Scientist: An aspartate sits beside a patch of hydrophobic side chains on the helices of our target, a bacterial PIN domain-containing protein. The binder is a nanobody, numbered sequentially along its chain.

The target is: MGQIVALLDACVLYSAPLRDLFVQLAVDGVYQAKWTNQIHDEWIDSILKVRSDINRESLEYVRDLMNRHVADSMVEDYQSLIQNLILPDPKDRHILAAAIQVNARIITFNLVDFPTKILDCSNSLFHQ

The starting nanobody is: EVQLVESGGGLVQAGGSLRLSCVASGITSDDFVMAWYRQPPGNERDWVATIAAWGTDYADSVKGRFTVSRDNAKNTLYLQMNSLEPEDTATYYCWDVFNNIWGQGTLVTVSS

A model of the two together, with the target as the first chain:
């Protein structure tokens, strides 16, 4: 029985209640959370597009807290995997590549962007 | 409109304790990341402690002596300061990180 390793998509981290829940579970050791600098940039950029009252430095402060409190969360060295992946939206390839790199499940609301046919061939990378 | 009001500062002898409060009023966001900073006389603001839903962080100079906590029902952030030293003399500020709002500060003076 191993601890579940899960990569959190930006759409999950965009929502403060979900971000707090999943980060708390990771801090408590319920699962091993994973993310990338690109995932952080995506949820931060998405918030800034709709919230002009928030500055980037505040969101980057939160990012840095997440990285400091969740051990071994940062995924690196996955970029070479991207070019061989086939997904409906090529901009989601980095998510799948990072999950493959660390053998993680992907937690996301965007299941349409990861067709089940491709996922069945990819070692059951999705959990919800 | 969010406002932060600190209280609980005052004069205390070295070795003593104080508890600071920071009361938030107005509409708050779902993101509740709060921090304490302090500004010693004639110096820049220094980070003291941060609290999020899932953890706390402390500056090395205060670890083991200061504890940050919060009461969400009262929208209040606390800083318990024990074993105070003259070097802890400063104006203490709370910061709502997500909204980038600062309080006006409360003065703590620690006499030797």
């Amino acid at each position: 029985m191993g601890q579940i390793v899960a990569l959190l998509d930006a759409c999950v981290l965009y929502s403060a209640p979900l971000r707090d829940l999943f980060v708390q579970l990771a801090v408590d050791g319920v699962y091993q959370a994973k993310w990338t600098n690109q995932i952080h940039d995506e949820w931060i950029d998405s918030i800034l597009k709709v919230r002009s009252d928030i500055n980037r430095e505040s969101l980057e402060y939160v990012r840095d807290l997440m990285n400091r409190h969740v051990a071994d969360s940062m995924v690196e060295d996955y970029q070479s995997l991207i070019q061989n992946l086939i997904l409906p939206d090529p901009k989601d390839r980095h998510i799948l590549a990072a999950a493959i790199q660390v053998n993680a499940r992907i937690i996301t609301f965007n299941l349409v962007d990861f067709p089940t046919k491709i996922l069945d061939c990819s070692n059951s990378l999705f959990h919800q | 409109e969010v406002q932060l009001v600190e209280s609980g500062g005052g004069l205390v002898q070295a070795g003593g304790s104080l508890r600071l409060s920071c009361v938030a009023s107005g509409i708050t966001s779902d993101d509740f990341v709060m921090a304490w900073y302090r500004q010693p006389p004639g110096n820049e603001r220094d980070w003291v402690a941060t609290i999020a839903a899932w953890g706390t962080d402390y500056a090395d100079s205060v670890k083991g002596r200061f504890t940050v906590s919060r009461d969400n029902a009262k929208n209040t952030l606390y800083l318990q300061m024990n074993s105070l030293e003259p070097e802890d003399t400063a104006t203490y500020y709370c910061w709502d990180v997500f909204n980038n709002i600062w309080g006006q500060g409360t003065l703590v003076t620690v006499s030797s």

Colleague: Every structure and binding effect here is computed, with nothing measured. Each trial alters the baseline, the best design so far. Replaced residues are always the binder's, and the residues they touch are the target's.

Scientist: What comes of lysine in place of Asp30 in CDR1, which touches Pro17, and asparagine in place of Phe98 in CDR3, which lies against Ile54 and Leu59?

Colleague: That design is expected to be a much weaker binder. Lys30 finds no steady partner, Asn98 hydrogen-bonds to Arg19, and binder Asp31 loses its salt bridge to that arginine. Giving up hydrophobic contact may contribute.

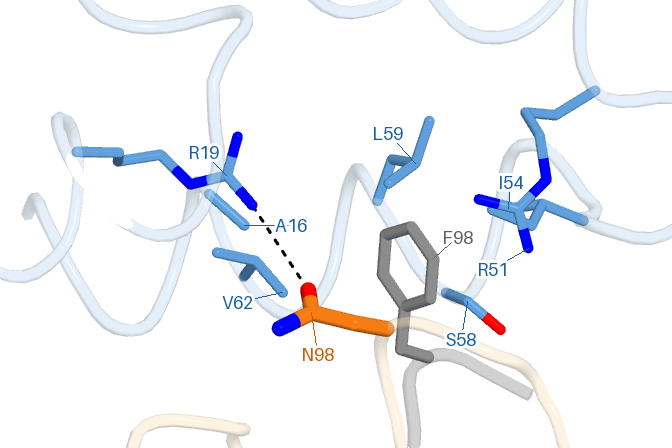
Asparagine in place of Phe98 near target Arg19, Ile54 and Leu59, with the old side chain gray, the new orange and the target's residues blue. Here and below, any dashes link polar atoms that lie close in one sampled model; the discussion ignores those that don't recur across predictions.

Scientist: How about serine in place of Ala53 and phenylalanine in place of Asp57, both in CDR2, with tyrosine in place of Phe98?

Colleague: Ala53 touches Asp20, Asp57 meets His69 and salt-bridges Arg68, and Phe98 covers Ile54 and Leu59. A much weaker binder is expected. Ser53 hydrogen-bonds to Asp20, Phe57 meets Leu65 and His69, and Tyr98 turns to Arg19 and Val62. The salt bridges to Arg68 and Arg19 both disappear, a plausible cost.

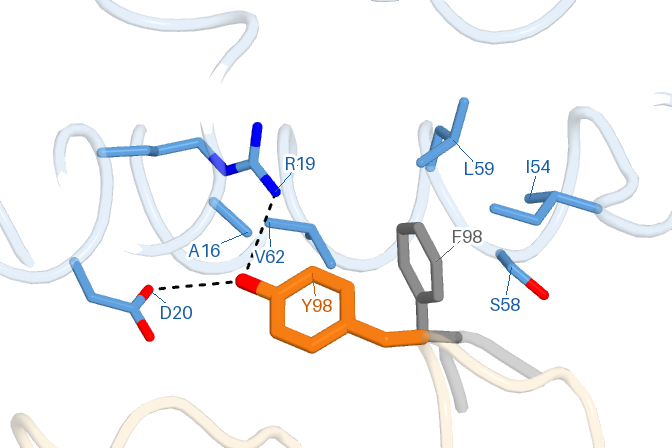
Tyrosine in place of Phe98, near target Arg19 and Val62.

Scientist: And valine in place of Trp54, alanine in place of Trp95 and valine in place of Phe98?

Colleague: Trp54 hydrogen-bonds to Asp20 and spans Val23, Gln24, Leu65, Met66 and His69. Trp95 touches Tyr61, and Phe98 touches Ile54 and Leu59. This is expected to be a stronger binder and becomes the baseline. Val54 keeps the hydrophobic partners and adds Val27, Ala95 loses contact, and Val98 retains target Ile54. Binder Asn99 gains a hydrogen bond to Arg51. Smaller side chains may let CDR3 settle, but no replacement can be credited alone.

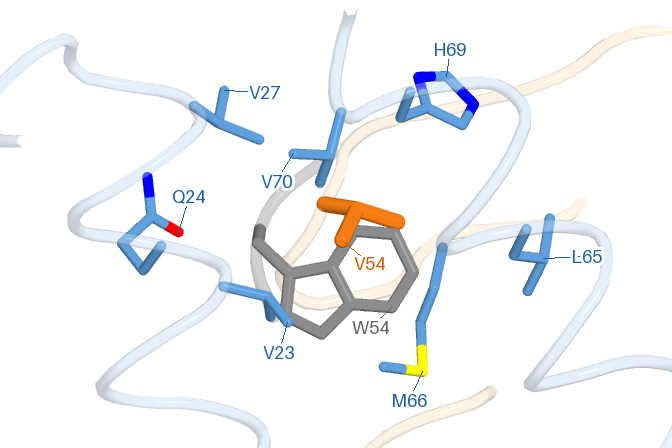
Valine in place of Trp54, near target Val23, Val27 and Met66.

Scientist: What about methionine in place of Gly55, which grazes His69, and tryptophan in place of Ala95, which has no steady partner?

Colleague: Expect a much weaker binder. Trp95 gains no lasting contact. Met55 reaches Met66 and takes Val23, Leu65 and His69 from binder Val54, suggesting that the neighbors compete.

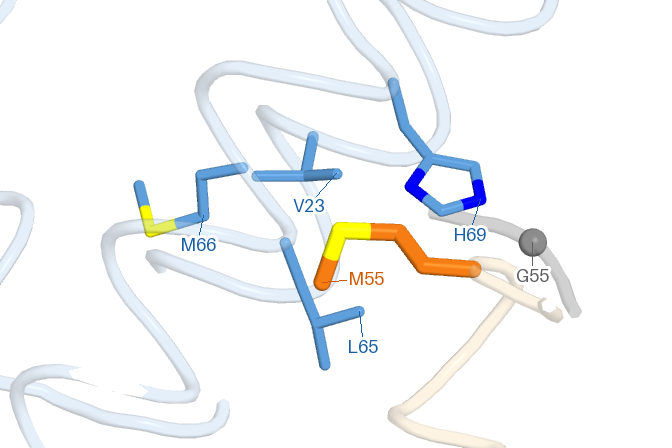
Methionine in place of Gly55, near target Val23, Leu65, Met66 and His69.

Scientist: Suppose methionine in place of Gly55, at the edge of His69, comes with serine in place of Ala53, against Asp20?

Colleague: The pair is expected to give a weaker binder. Ser53 hydrogen-bonds to Gln24, but Met55 again displaces Val54 from Leu65 and His69, perhaps outweighing that bond.

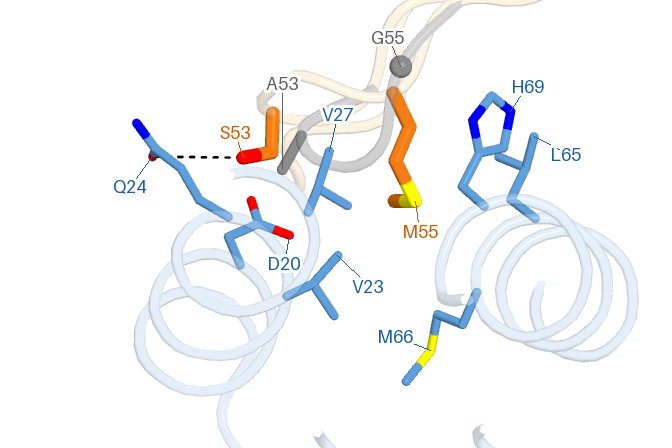
Methionine in place of Gly55 and serine in place of Ala53, near target Gln24 and Leu65.

Scientist: And phenylalanine in place of Ala53, on Asp20, with leucine in place of Val98, on Ile54?

Colleague: A much weaker binder is expected. Phe53 adds Gln24, while Leu98 adds Ser58 and Leu59. These extra contacts don't explain the decline.

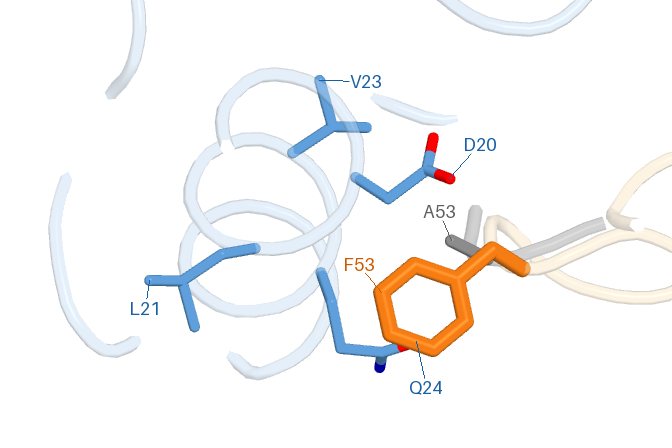
Phenylalanine in place of Ala53, near target Asp20 and Gln24.

Scientist: What of glutamate in place of Asp57 and phenylalanine in place of Val97?

Colleague: Asp57 salt-bridges Arg68 and hydrogen-bonds to His69, while Val97 touches Tyr61 and makes a backbone hydrogen bond to Ser58. The result is expected to be a much weaker binder. No reliable pose emerges, so poor fit of the larger side chains is only a guess.

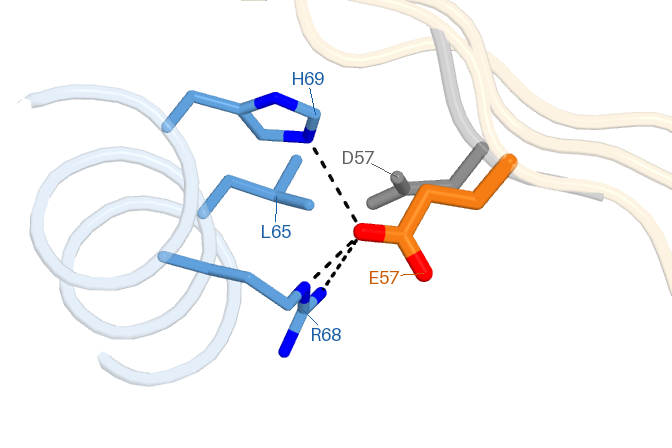
Glutamate in place of Asp57, with target Arg68 and His69.

Scientist: How does leucine in place of Ala52 fare, with serine in place of Ala53 and methionine in place of Gly55?

Colleague: Ala52 brushes Leu65, Ala53 touches Asp20, and Gly55 skims His69. This is expected to be a weaker binder. Leu52 rests on Leu65 and Ser53 hydrogen-bonds to Asp20, but Met55 takes over much of Val54's patch, probably the same competition.

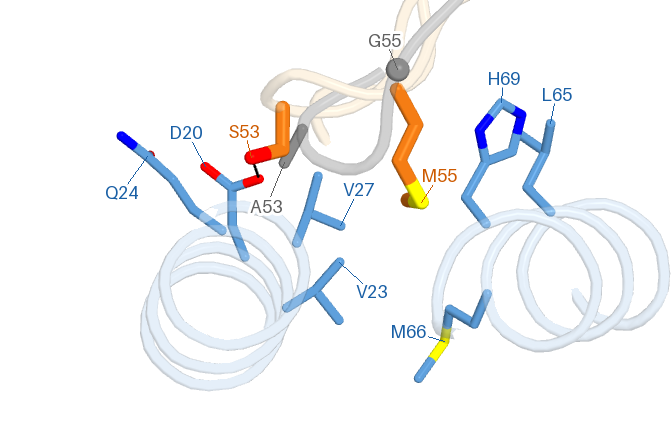
Methionine in place of Gly55 and serine in place of Ala53, near target Asp20 and Leu65.

Scientist: And tryptophan in place of Val54 with methionine in place of Gly55?

Colleague: Val54 contacts Val23, Val27, Leu65, Met66 and His69, which Gly55 hardly reaches. A stronger binder is expected, and both replacements enter the baseline. Trp54 spans the patch and hydrogen-bonds to Asp20, with Met55 sharing Leu65 and His69, although binder Asp57 loses its bond to His69. Methionine seems to complement tryptophan where it competes with valine.

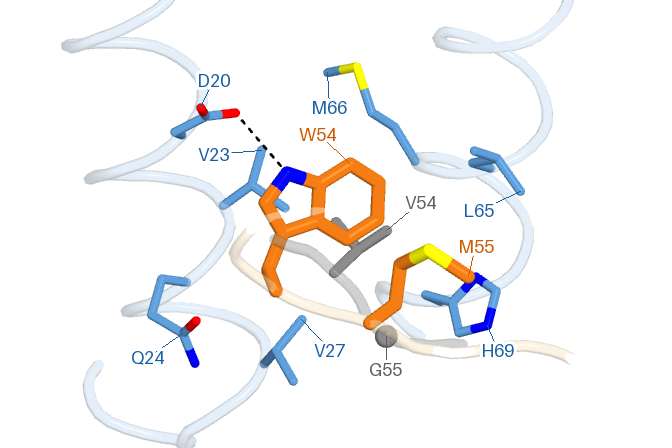
Tryptophan in place of Val54 and methionine in place of Gly55, near target Asp20, Leu65 and His69.

Scientist: What about leucine in place of Thr56, asparagine in place of Asp57 and leucine in place of Asn99?

Colleague: Thr56 grazes His69, Asp57 pairs with Arg68, and Asn99 hydrogen-bonds to Arg51. Expect a much weaker binder. It cannot be placed with confidence, possibly because both arginines lose suitable partners.

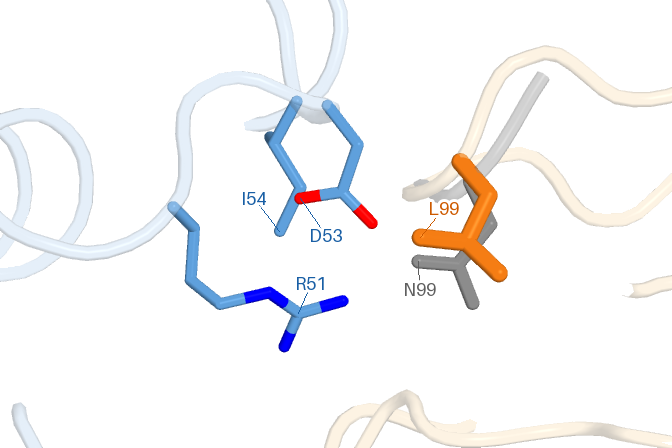
Leucine in place of Asn99, with target Arg51, Asp53 and Ile54.

Scientist: And glycine in place of Met55, on Leu65 and His69, with methionine in place of Val98, on Ile54?

Colleague: That is expected to be a much weaker binder. Met98 moves to Leu59, and Gly55 scarcely reaches His69. Lost packing may outweigh a new backbone hydrogen bond between binder Thr56 and His69.

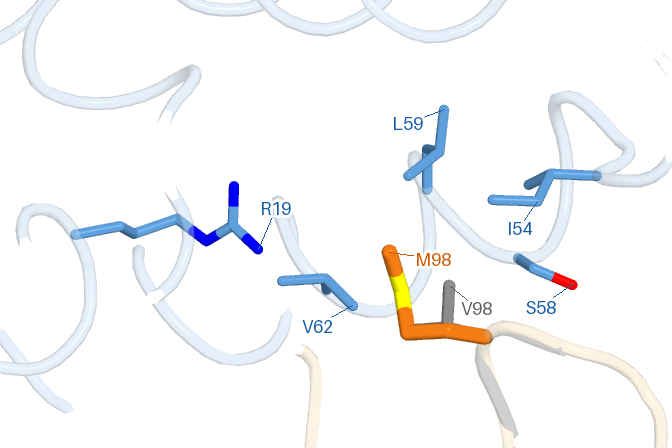
Methionine in place of Val98, near target Ile54 and Leu59.

Scientist: How about methionine in place of Trp54, which spans the hydrophobic patch, and lysine in place of Val97, against Ser58 and Tyr61?

Colleague: The expectation is a much weaker binder. Met54 keeps only Gln24, and Lys97 holds the backbone bond but leaves Tyr61. Both likely sacrifice hydrophobic burial.

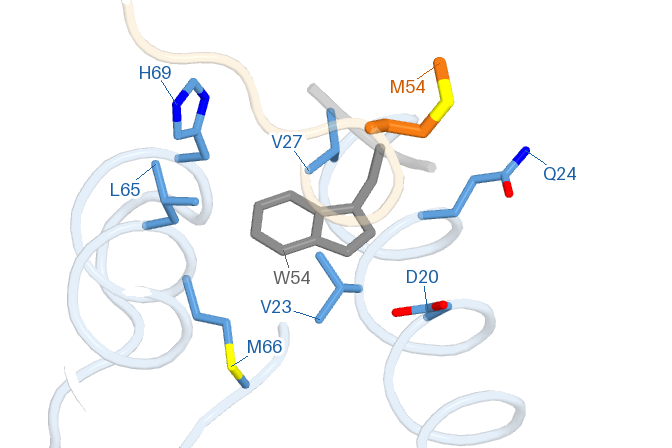
Methionine in place of Trp54, with target Val23, Gln24 and Met66.

Scientist: What follows from methionine in place of Phe32, which lacks steady contact, and serine in place of Ala53, on Asp20?

Colleague: This is expected to be a stronger binder and becomes the baseline. Met32 also lacks a partner, but Ser53 hydrogen-bonds to both Asp20 and Gln24. Binder Trp54 loses its Asp20 bond, and binder Asp31 gains Pro17. Serine's hydroxyl may help by joining both partners, whereas earlier trials give it just one, but its effect isn't isolated.

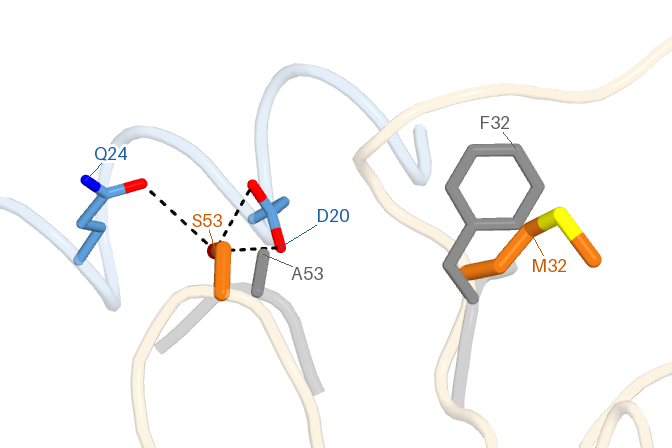
Serine in place of Ala53 and methionine in place of Phe32, with target Asp20 and Gln24.

Scientist: And histidine in place of Asp31, on Ala16, Pro17 and Asp20, with tryptophan in place of Val97, on Ser58 and Tyr61?

Colleague: A much weaker binder is expected. His31 adds a hydrogen bond to Asp20, but Trp97 loses the backbone bond to Ser58, and binder Val98 leaves Leu59. The bulky ring may unseat CDR3.

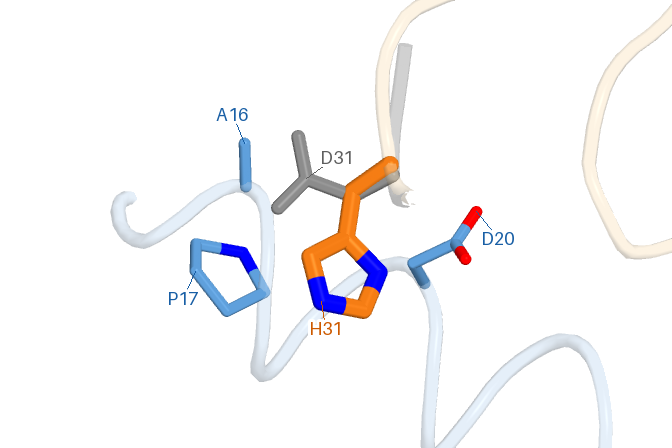
Histidine in place of Asp31, near target Ala16, Pro17 and Asp20.

Scientist: What of glycine in place of Met55, against Leu65 and His69, with aspartate in place of Asn100, which has no steady partner?

Colleague: Expect a weaker binder. Asp100 stays unengaged. Binder Thr56 and Asp57 pick up His69 and Leu65 respectively, apparently too little to replace methionine's packing.

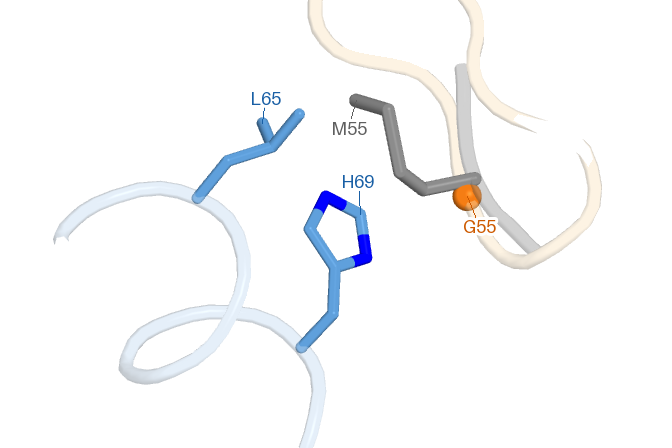
Glycine in place of Met55, near target Leu65 and His69.

Scientist: And glutamate in place of Asp31, on Ala16, Pro17 and Asp20, with glycine in place of Ser53, bonded to Asp20 and Gln24?

Colleague: The design is expected to be a much weaker binder. Glu31 salt-bridges Arg19, serine's bonds vanish, and the pose shifts. Binder Trp54 leaves Leu65, Met66 and His69, probably a costly trade.

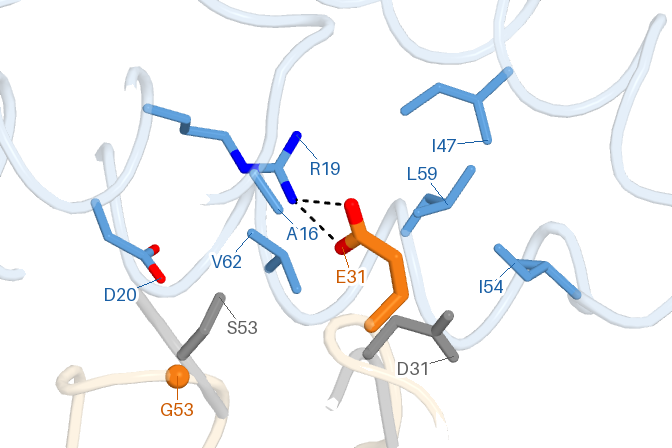
Glutamate in place of Asp31 and glycine in place of Ser53, near target Arg19 and Asp20, with the old binder laid onto the new pose.

Scientist: How about arginine in place of Asp31, isoleucine in place of Trp54 and glycine in place of Met55?

Colleague: Asp31 touches Ala16, Pro17 and Asp20, while Trp54 and Met55 cover the patch around Leu65. A much weaker binder is expected. There is no dependable pose, though shrinking both hydrophobic side chains could be responsible.

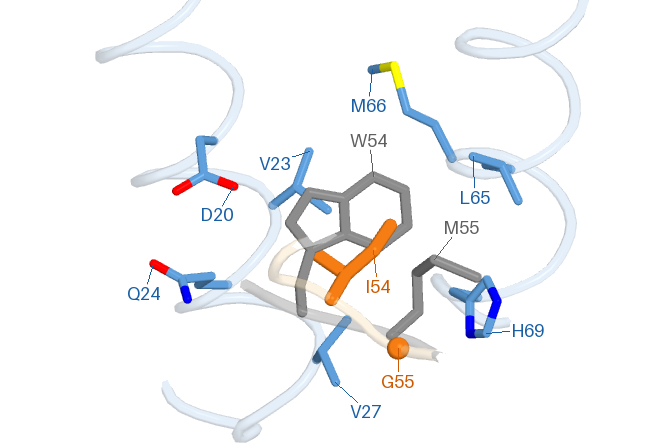
Isoleucine in place of Trp54 and glycine in place of Met55, with target Val23, Leu65 and His69.

Scientist: Which design comes out best?

Colleague: The baseline carrying Met32, Ser53, Met55, Ala95 and Val98, with Trp54 restored, is expected to be a much stronger binder than the start.

Its sequence is: EVQLVESGGGLVQAGGSLRLSCVASGITSDDMVMAWYRQPPGNERDWVATIASWMTDYADSVKGRFTVSRDNAKNTLYLQMNSLEPEDTATYYCADVVNNIWGQGTLVTVSS

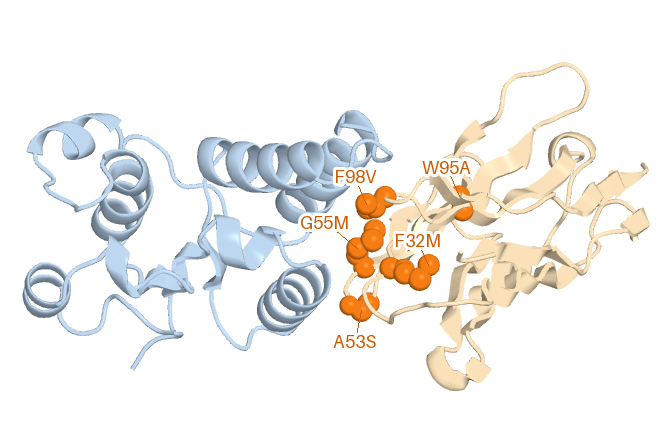
The final complex, with the target pale blue, the binder pale orange and side chains that differ from the start as orange spheres.

Scientist: So what does this target want?

Colleague: The predictions favor a large aromatic at binder position 54, covering the target patch around Val23, Leu65 and Met66, with methionine beside it at 55. Around them they favor polar partners: Ser53 for Asp20 and Gln24, Thr50 for Tyr61, Asp57 for Arg68 and Asn99 for Arg51, with short Asp31 against Ala16 and Pro17. Compact valines suit 97, against Tyr61, and 98, against Ile54 and Leu59.

Since the replacements come in groups, each preference is an inference. The predictions disfavor larger side chains at 97 and 98, methionine at 55 beside valine at 54, and changing Asp31 or Asp57.